The starting design is a 114-residue nanobody modelled against strands and loops of its target, a MoaF-like domain-containing protein from Bacteroidota.

Target: MKKVIFIIMILTTIISCKNQNESKDELTEMEKGRPKETVSLSGKSFEYNYGDYVYEVNFKSETTLHWKCVKGNEKGREADETYSKQKLNNYTLFISWVEEDGLGVSQVINLKNNTVNTFLKIGKEIIPIAGTIHELQKLDE

Starting design: QVQLVESGGGLVQAEGSLRLSCLVSGDSLNSIFRGWYRQAPGKQREFVARIFLSGSIEYADSVRGRFTISKDNSKKTLYLQMGSLQPEDTAVYYCRLFDGRDYWGQGTQVTVSS

Here is the predicted structure of the unmutated complex.
């Protein structure tokens, strides 16, 4: 009789600990108040499809990327860029760079919805463009 | 290489109309945007109208309702239909194309007499 009560008490404790750990993990992430670093672009390539213009973007590191125009008027143009990023959440990144000619590029990429929204800064003008984004895999090539 | 050649400028009386054309030569049939800008004597070049990749159109407030931008890809031409012209519209009008690089035409003079 007493041993059965002890076993039940242990099982209740185990279940309670598991629930606390799951809740604690969720709260810890929320309490930090910042996106996780689990979404990394480094070593990945993406297709940016703006319609009549399509780019392949290779994120070479956490601070460098290479882009190449594969469709549109500048097909065959490519360059390396130094970029900055802010992780907004697990699937959304805010990315920016300035090109050699002074063109500013700022974009929000959403990997859950596969969208890219870009502002181009050309002198004092800001030009919006929008499209889709998807990751290119080695096997997809 | 891309070249832009404007035409259709000239002298017109107030309340008159003109149609500007911009012939795009080279491999730039589609662009991130194309547009018209103008520069009056002693002023900085200013935005007039543009067409984006999406097909969306934007006008400066000073020309909204009077000017219409359009394009014809088969003719490789951008147009600006200018109506209800006023002396304040007197300027050199420039065609612009942006496709990752910035291209400008040499401009066409529009003079609106009172």
């Amino acid at each position: 009789m007493k041993k059965v009560i002890f076993i039940i008490m242990i099982l209740t404790t185990i279940i309670s600990c598991k629930n606390q750990n799951e809740s604690k993990d969720e709260l810890t992430e929320m309490e930090k108040g910042r996106p996780k670093e689990t979404v990394s672009l480094s070593g990945k390539s993406f297709e940016y499809n703006y319609g009549d213009y399509v780019y392949e973007v290779n994120f070479k590191s956490e601070t460098t990327l290479h882009w190449k125009c594969v469709k549109g008027n500048e097909k065959g143009r490519e360059a390396d860029e130094t970029y900055s990023k802010q992780k907004l959440n697990n699937y959304t990144l805010f990315i920016s760079w300035v090109e050699e000619d002074g063109l500013g590029v700022s974009q929000v990429i959403n990997l859950k919805n596969n969208t890219v929204n870009t502002f181009l800064k050309i002198g004092k003008e800001i030009i919006p463009i929008a499209g889709t984004i998807h990751e290119l895999q080695k096997l997809d090539e | 290489q891309v070249q832009l050649v404007e035409s259709g400028g000239g002298l017109v009386q107030a309340e008159g109309s003109l149609r500007l054309s911009c012939l795009v030569s080279g491999d730039s049939l589609n662009s991130i945007f194309r547009g018209w800008y103008r520069q009056a004597p002693g002023k900085q070049r200013e935005f007039v109208a543009r067409i984006f990749l999406s097909g969306s159109i934007e006008y400066a407030d000073s020309v909204r309702g009077r000017f219409t931008i359009s394009k014809d890809n088969s003719k490789k031409t951008l147009y600006l239909q200018m109506g209800s012209l006023q002396p304040e519209d007197t300027a050199v009008y420039y065609c612009r194309l942006f496709d990752g690089r910035d291209y400008w035409g040499q401009g066409t003079q529009v003079t609106v007499s009172s």

All structures and binding outcomes here are computed, not measured. Numbering is sequential along each chain, and residues are the binder's unless assigned to the target.

CDR1 lies against target loop residues Asp52, Tyr53 and Asn73. Phe33, Phe52 and Phe98 cover a hydrophobic surface including target Leu103, Ile122 and Ile127, while Tyr37, Arg50 and Arg96 converge on target Glu125.

The first variant is Asn30→Lys/Arg96→Lys. In CDR1, Asn30 touches target Asp52 and hydrogen-bonds through its backbone to target Tyr53 and Asn73; in CDR3, Arg96 forms a salt bridge with target Glu125. In short, predicted binding is worse. No reliable pose emerges. Lysine may reproduce arginine's bonding geometry poorly, but either substitution could be responsible.

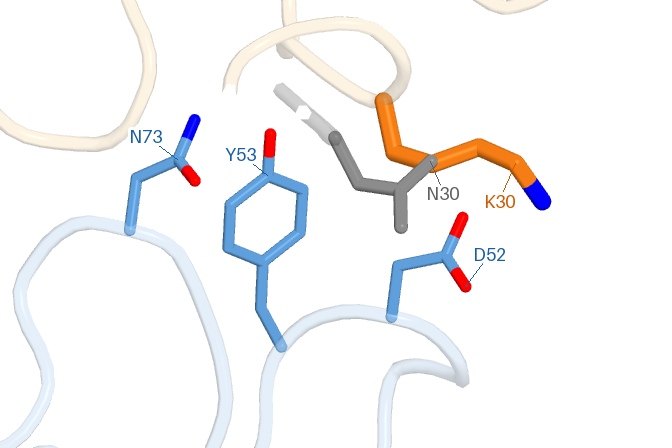
Asn30→Lys, with the old side chain gray, the new one orange, and target Asp52, Tyr53 and Asn73 blue. The close-ups each come from a single predicted structure, whose polar contacts are dashed; the text follows the consensus of the predictions, so the two can differ.

Arg101→Lys changes a CDR3 residue resting against the like-charged target Arg77. With this substitution, affinity is expected to decrease, so the starting design remains the incumbent. The variant cannot be placed with confidence; lysine keeps the positive charge, and the loss is unexplained.

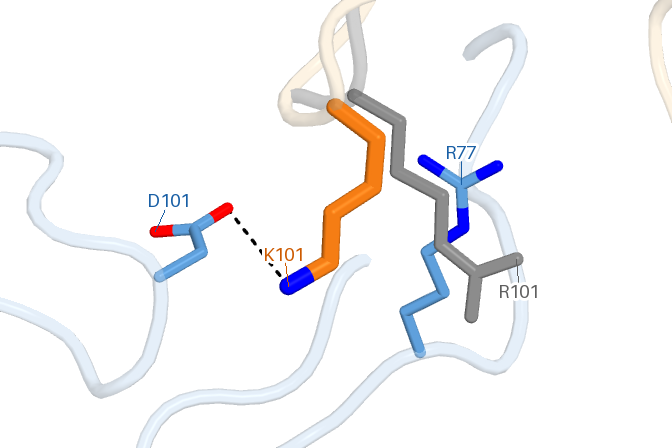
Arg101→Lys beside target Arg77 and Asp101.

Leu53→Gly/Ser54→Asn alters CDR2, where Leu53 lies against target Asp52 and Tyr53 and Ser54 has no steady partner. Versus the incumbent, the pair is predicted to bind far better, and it is carried forward. Gly53 grazes target Asp52, Asn54 grazes target Tyr50, Phe52 gains target Ile129, and Arg101 leaves target Arg77. Removing leucine's bulk may let the loop settle, although neither substitution is tested alone.

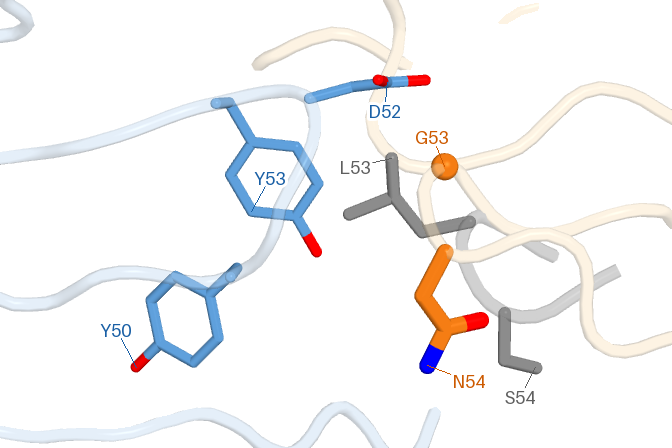
Leu53→Gly/Ser54→Asn with target Tyr50, Asp52 and Tyr53.

Ile32→Phe changes a CDR1 side chain that contacts target Tyr53. Swapping in phenylalanine leaves a far weaker predicted binder. There is no dependable pose, possibly because the ring is too large for the space isoleucine occupies.

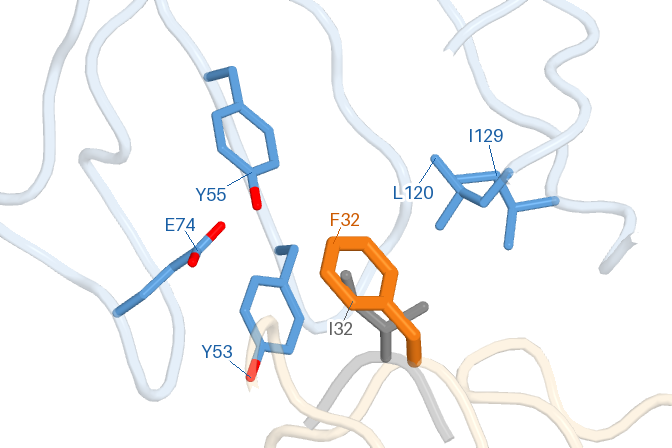
Ile32→Phe among target Tyr53, Tyr55, Glu74, Leu120 and Ile129.

Ser31→Leu replaces a CDR1 serine that brushes target Tyr53 and Asn73. With leucine in place, modelled binding is weaker than for the incumbent. Leucine makes the same marginal contacts, though Ser28 gains a hydrogen bond to target Asn73. The added hydrophobic surface probably finds little to bury itself against.

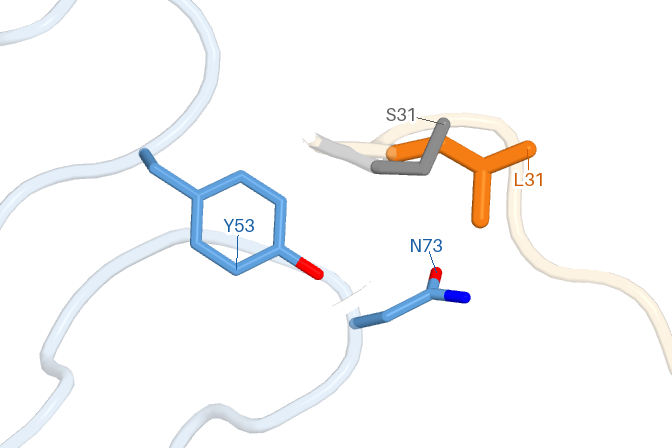
Ser31→Leu near target Tyr53 and Asn73.

Arg34→Ile/Arg101→Lys combines a CDR1 position lacking steady target contact with Arg101, which now only skims target Glu74. According to the prediction, this variant binds better, and it becomes the incumbent. Ile34 also lacks a steady partner, while Lys101 rests on target Arg77. Ser28 and Tyr103 gain hydrogen bonds to target Asn73 and Glu74, respectively, and Asp99 loses its packing against target Asn73. The earlier loss with Arg101→Lys alone suggests an indirect benefit from Ile34, but the background has since changed.

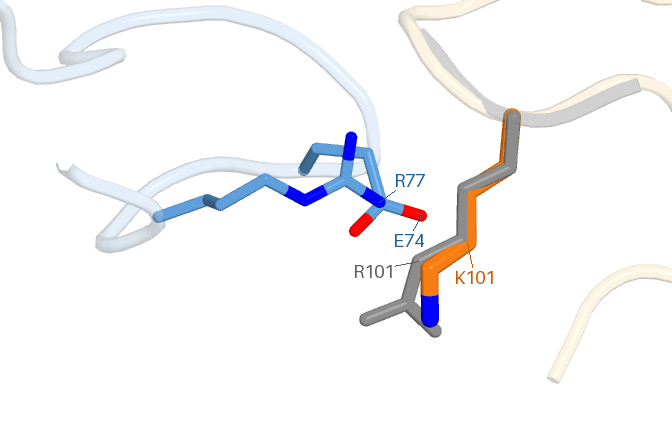
Arg101→Lys with target Glu74 and Arg77.

Asp27→Thr affects a CDR1 residue lying against target Asn73. The computed verdict is better binding, and the substitution is kept. Thr27 hydrogen-bonds to that asparagine, which plausibly outweighs the loss of the bond between Tyr103 and target Glu74.

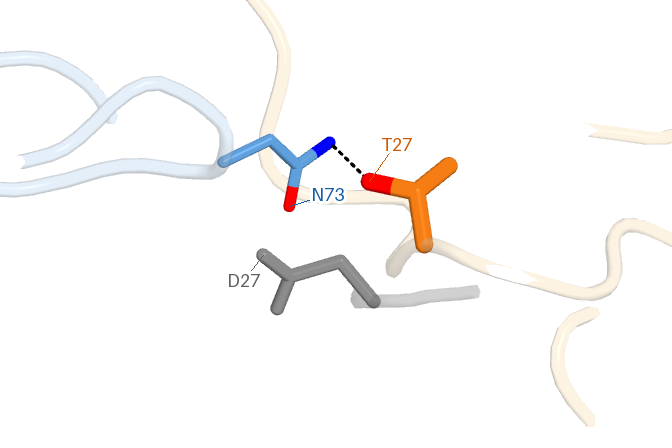
Asp27→Thr beside target Asn73.

Asn30→Ser shortens a residue that touches target Asp52 and bonds through its backbone to target Asn73. Affinity is expected to stay put, and Asn30 is retained. Ser30 gives up the packing but keeps the bond and adds another to the backbone of target Asn73. These changes may offset each other.

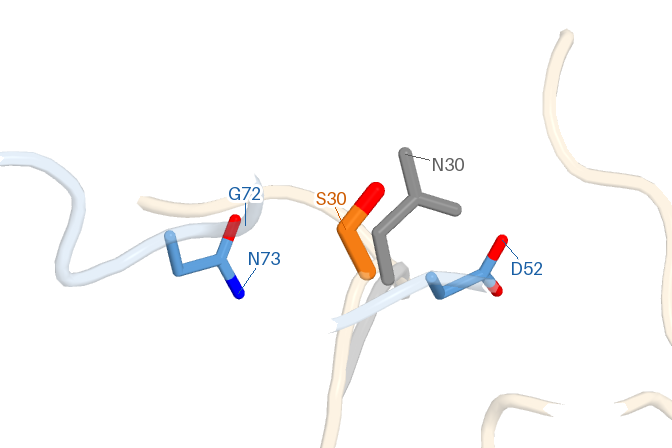
Asn30→Ser with target Asp52, Gly72 and Asn73.

Arg96→Gly removes the side chain that pairs with target Glu125. Against the incumbent, this variant is modelled as binding far worse. No convincing pose remains. The salt bridge is probably an anchor, although glycine could also loosen the base of CDR3.

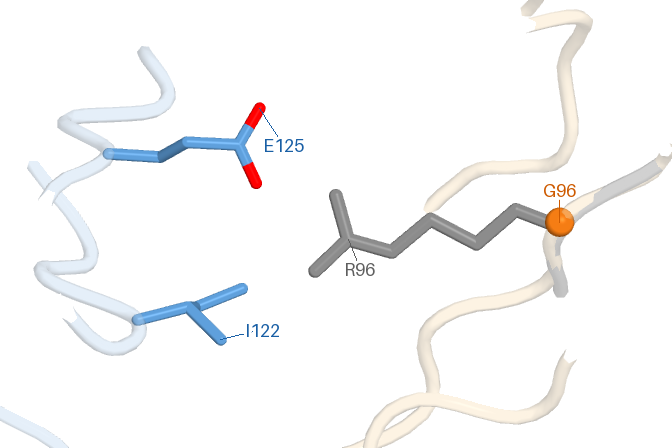
Arg96→Gly laid onto the earlier design's pose, with target Ile122 and Glu125.

Ser31→Val/Phe52→Pro changes a serine lightly touching target Asp52, Tyr53 and Asn73, and a CDR2 ring covering target Ile127, Pro128 and Ile129. Introducing both yields a weaker predicted binder. Val31 meets target Asn73 and Ile32 reaches target Leu120, but Pro52 has no steady contact. The backbone hydrogen bonds that Gly53 and Asn54 by now make to target Asp52 and Tyr50 also disappear. Proline may both remove packing and distort CDR2, though its effect is not isolated.

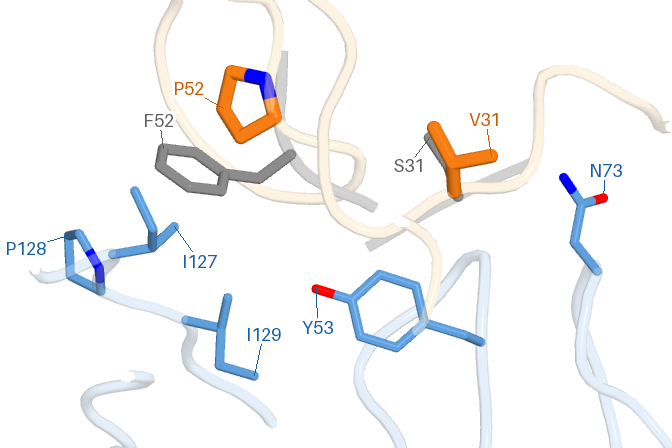
Ser31→Val/Phe52→Pro with target Tyr53, Asn73, Ile127, Pro128 and Ile129.

Asp99→Ser concerns a CDR3 residue that contacts target Tyr53, Asn73 and the like-charged Glu74, with a backbone hydrogen bond to the tyrosine. With serine in place, computed binding is stronger, and the variant becomes the incumbent. Ser99 stays against target Tyr53 and hydrogen-bonds to target Asn73, to which Asn30 gains a backbone bond and Ser28 loses a bond. Relief of charge repulsion is a likely contributor.

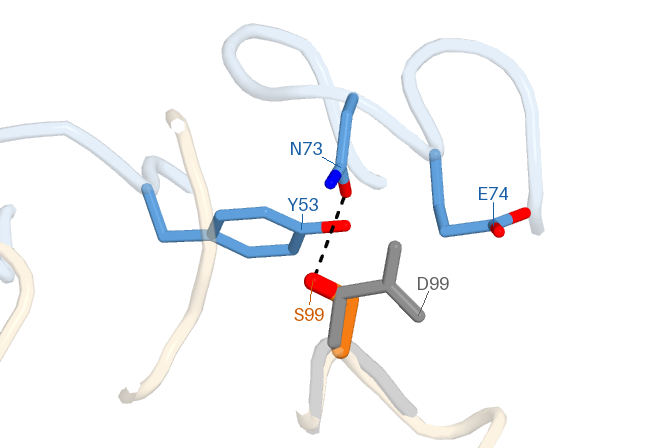
Asp99→Ser among target Tyr53, Asn73 and Glu74.

Phe52→Tyr adds a hydroxyl to the ring now lying on target Ile127 and Ile129. The prediction puts binding about level with the incumbent's, so Phe52 stays. Tyr52 keeps these contacts and also touches target Pro128, suggesting that the shared ring does the work.

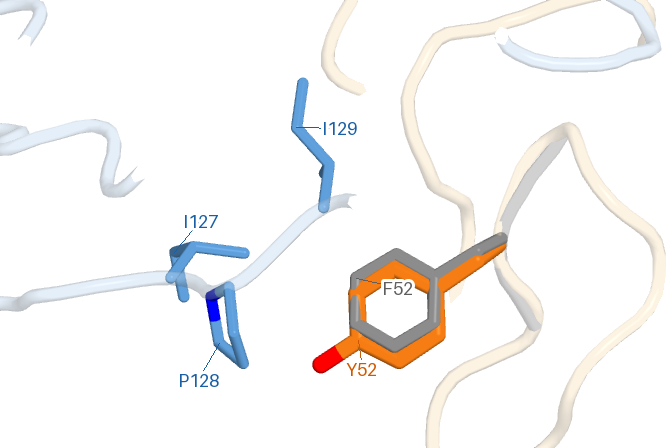
Phe52→Tyr with target Ile127, Pro128 and Ile129.

Ser31→Met/Phe33→Leu alters CDR1, where Ser31 skirts the target loops and Phe33 spans target Ile122 and Ile127. In brief, predicted binding is far worse. Met31 contacts target Asn73, while Leu33 retains only target Ile127. Neighbouring contacts rearrange, with Ser28 and Asn30 losing backbone bonds to target Asn73. Reduced hydrophobic coverage and crowding at position 31 could each contribute.

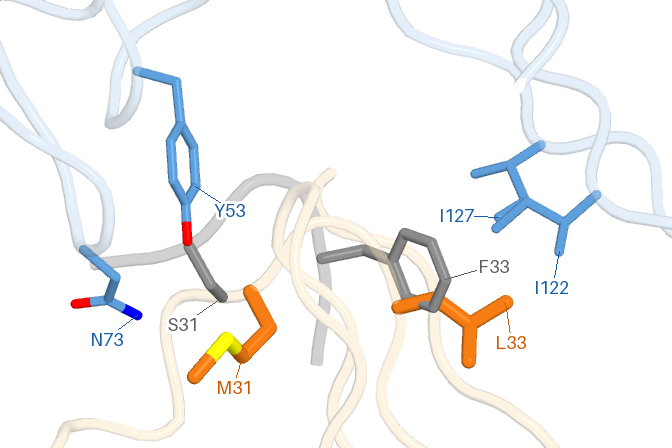
Ser31→Met/Phe33→Leu with target Tyr53, Asn73, Ile122 and Ile127.

Leu97→Pro/Asp102→Ser replaces CDR3 residues in glancing contact with target Asn73 and Ile122, respectively. Affinity is expected to fall sharply. The pose is uncertain, and such slight contacts do not explain the loss; proline may disturb the loop that presents Arg96 and Phe98.

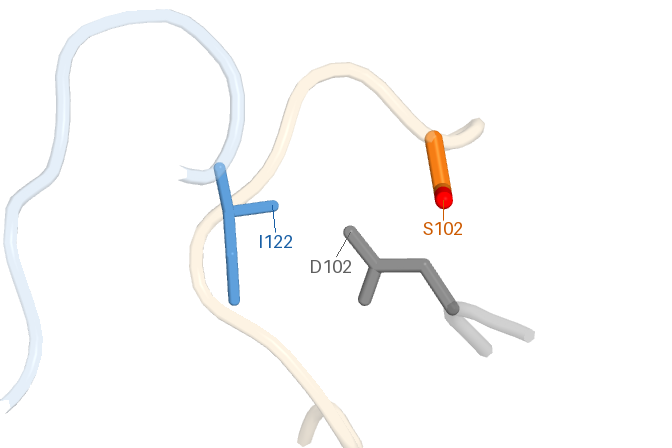
Asp102→Ser laid onto the earlier design's pose, near target Ile122.

Gly53→Arg/Glu58→Leu changes CDR2, where Gly53 bonds backbone to backbone with target Asp52 and Glu58 just reaches target Pro128. Relative to the incumbent, the pair is predicted to bind far worse. No trustworthy pose results. Arginine may obstruct the close backbone approach, consistent with the gain when Leu53 is replaced, but Leu58 cannot be excluded as a cause.

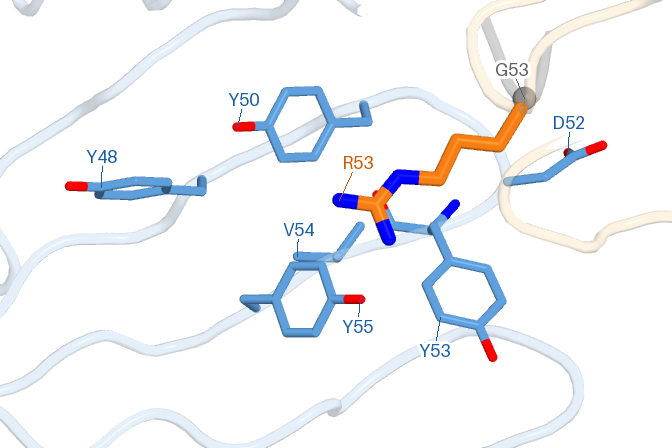
Gly53→Arg laid onto the earlier design's pose, with target residues including Tyr50, Asp52 and Tyr53.

The best design overall carries Asp27→Thr/Arg34→Ile/Leu53→Gly/Ser54→Asn/Asp99→Ser/Arg101→Lys. Its interface is confidently modelled, and it is predicted to bind far better than the start.

Final design: QVQLVESGGGLVQAEGSLRLSCLVSGTSLNSIFIGWYRQAPGKQREFVARIFGNGSIEYADSVRGRFTISKDNSKKTLYLQMGSLQPEDTAVYYCRLFSGKDYWGQGTQVTVSS

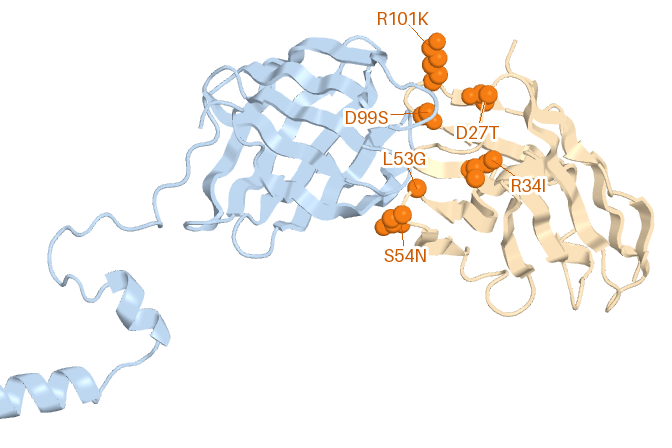
The final complex, with the target pale blue, the binder pale orange and side chains that differ from the start as orange spheres.

For this target, the predictions favor aromatic residues at binder positions 33, 52 and 98 over target Leu103, Ile122, Ile127 and Ile129; tyrosine serves about as well as phenylalanine at 52. Target Glu125 is met by Arg96, supported by Tyr37, and target Asp52 by Lys71, though the case for Tyr37, Lys71 and Phe98 rests on contacts alone. Around target Asn73 and Glu74, small neutral hydrogen-bonding residues, Thr27 and Ser99, are preferred to aspartate, and position 30 accepts asparagine or serine. Gly53 and Asn54 are favored together, pairing backbones with target Asp52 and Tyr50, while Asn54 also bonds to the backbone of target Ala130. The predictions argue against removing Arg96 or enlarging Ser31 or Ile32 and, less certainly because the evidence comes from paired substitutions, against shrinking Phe33, adding bulk at 53 or placing proline at 52 or 97.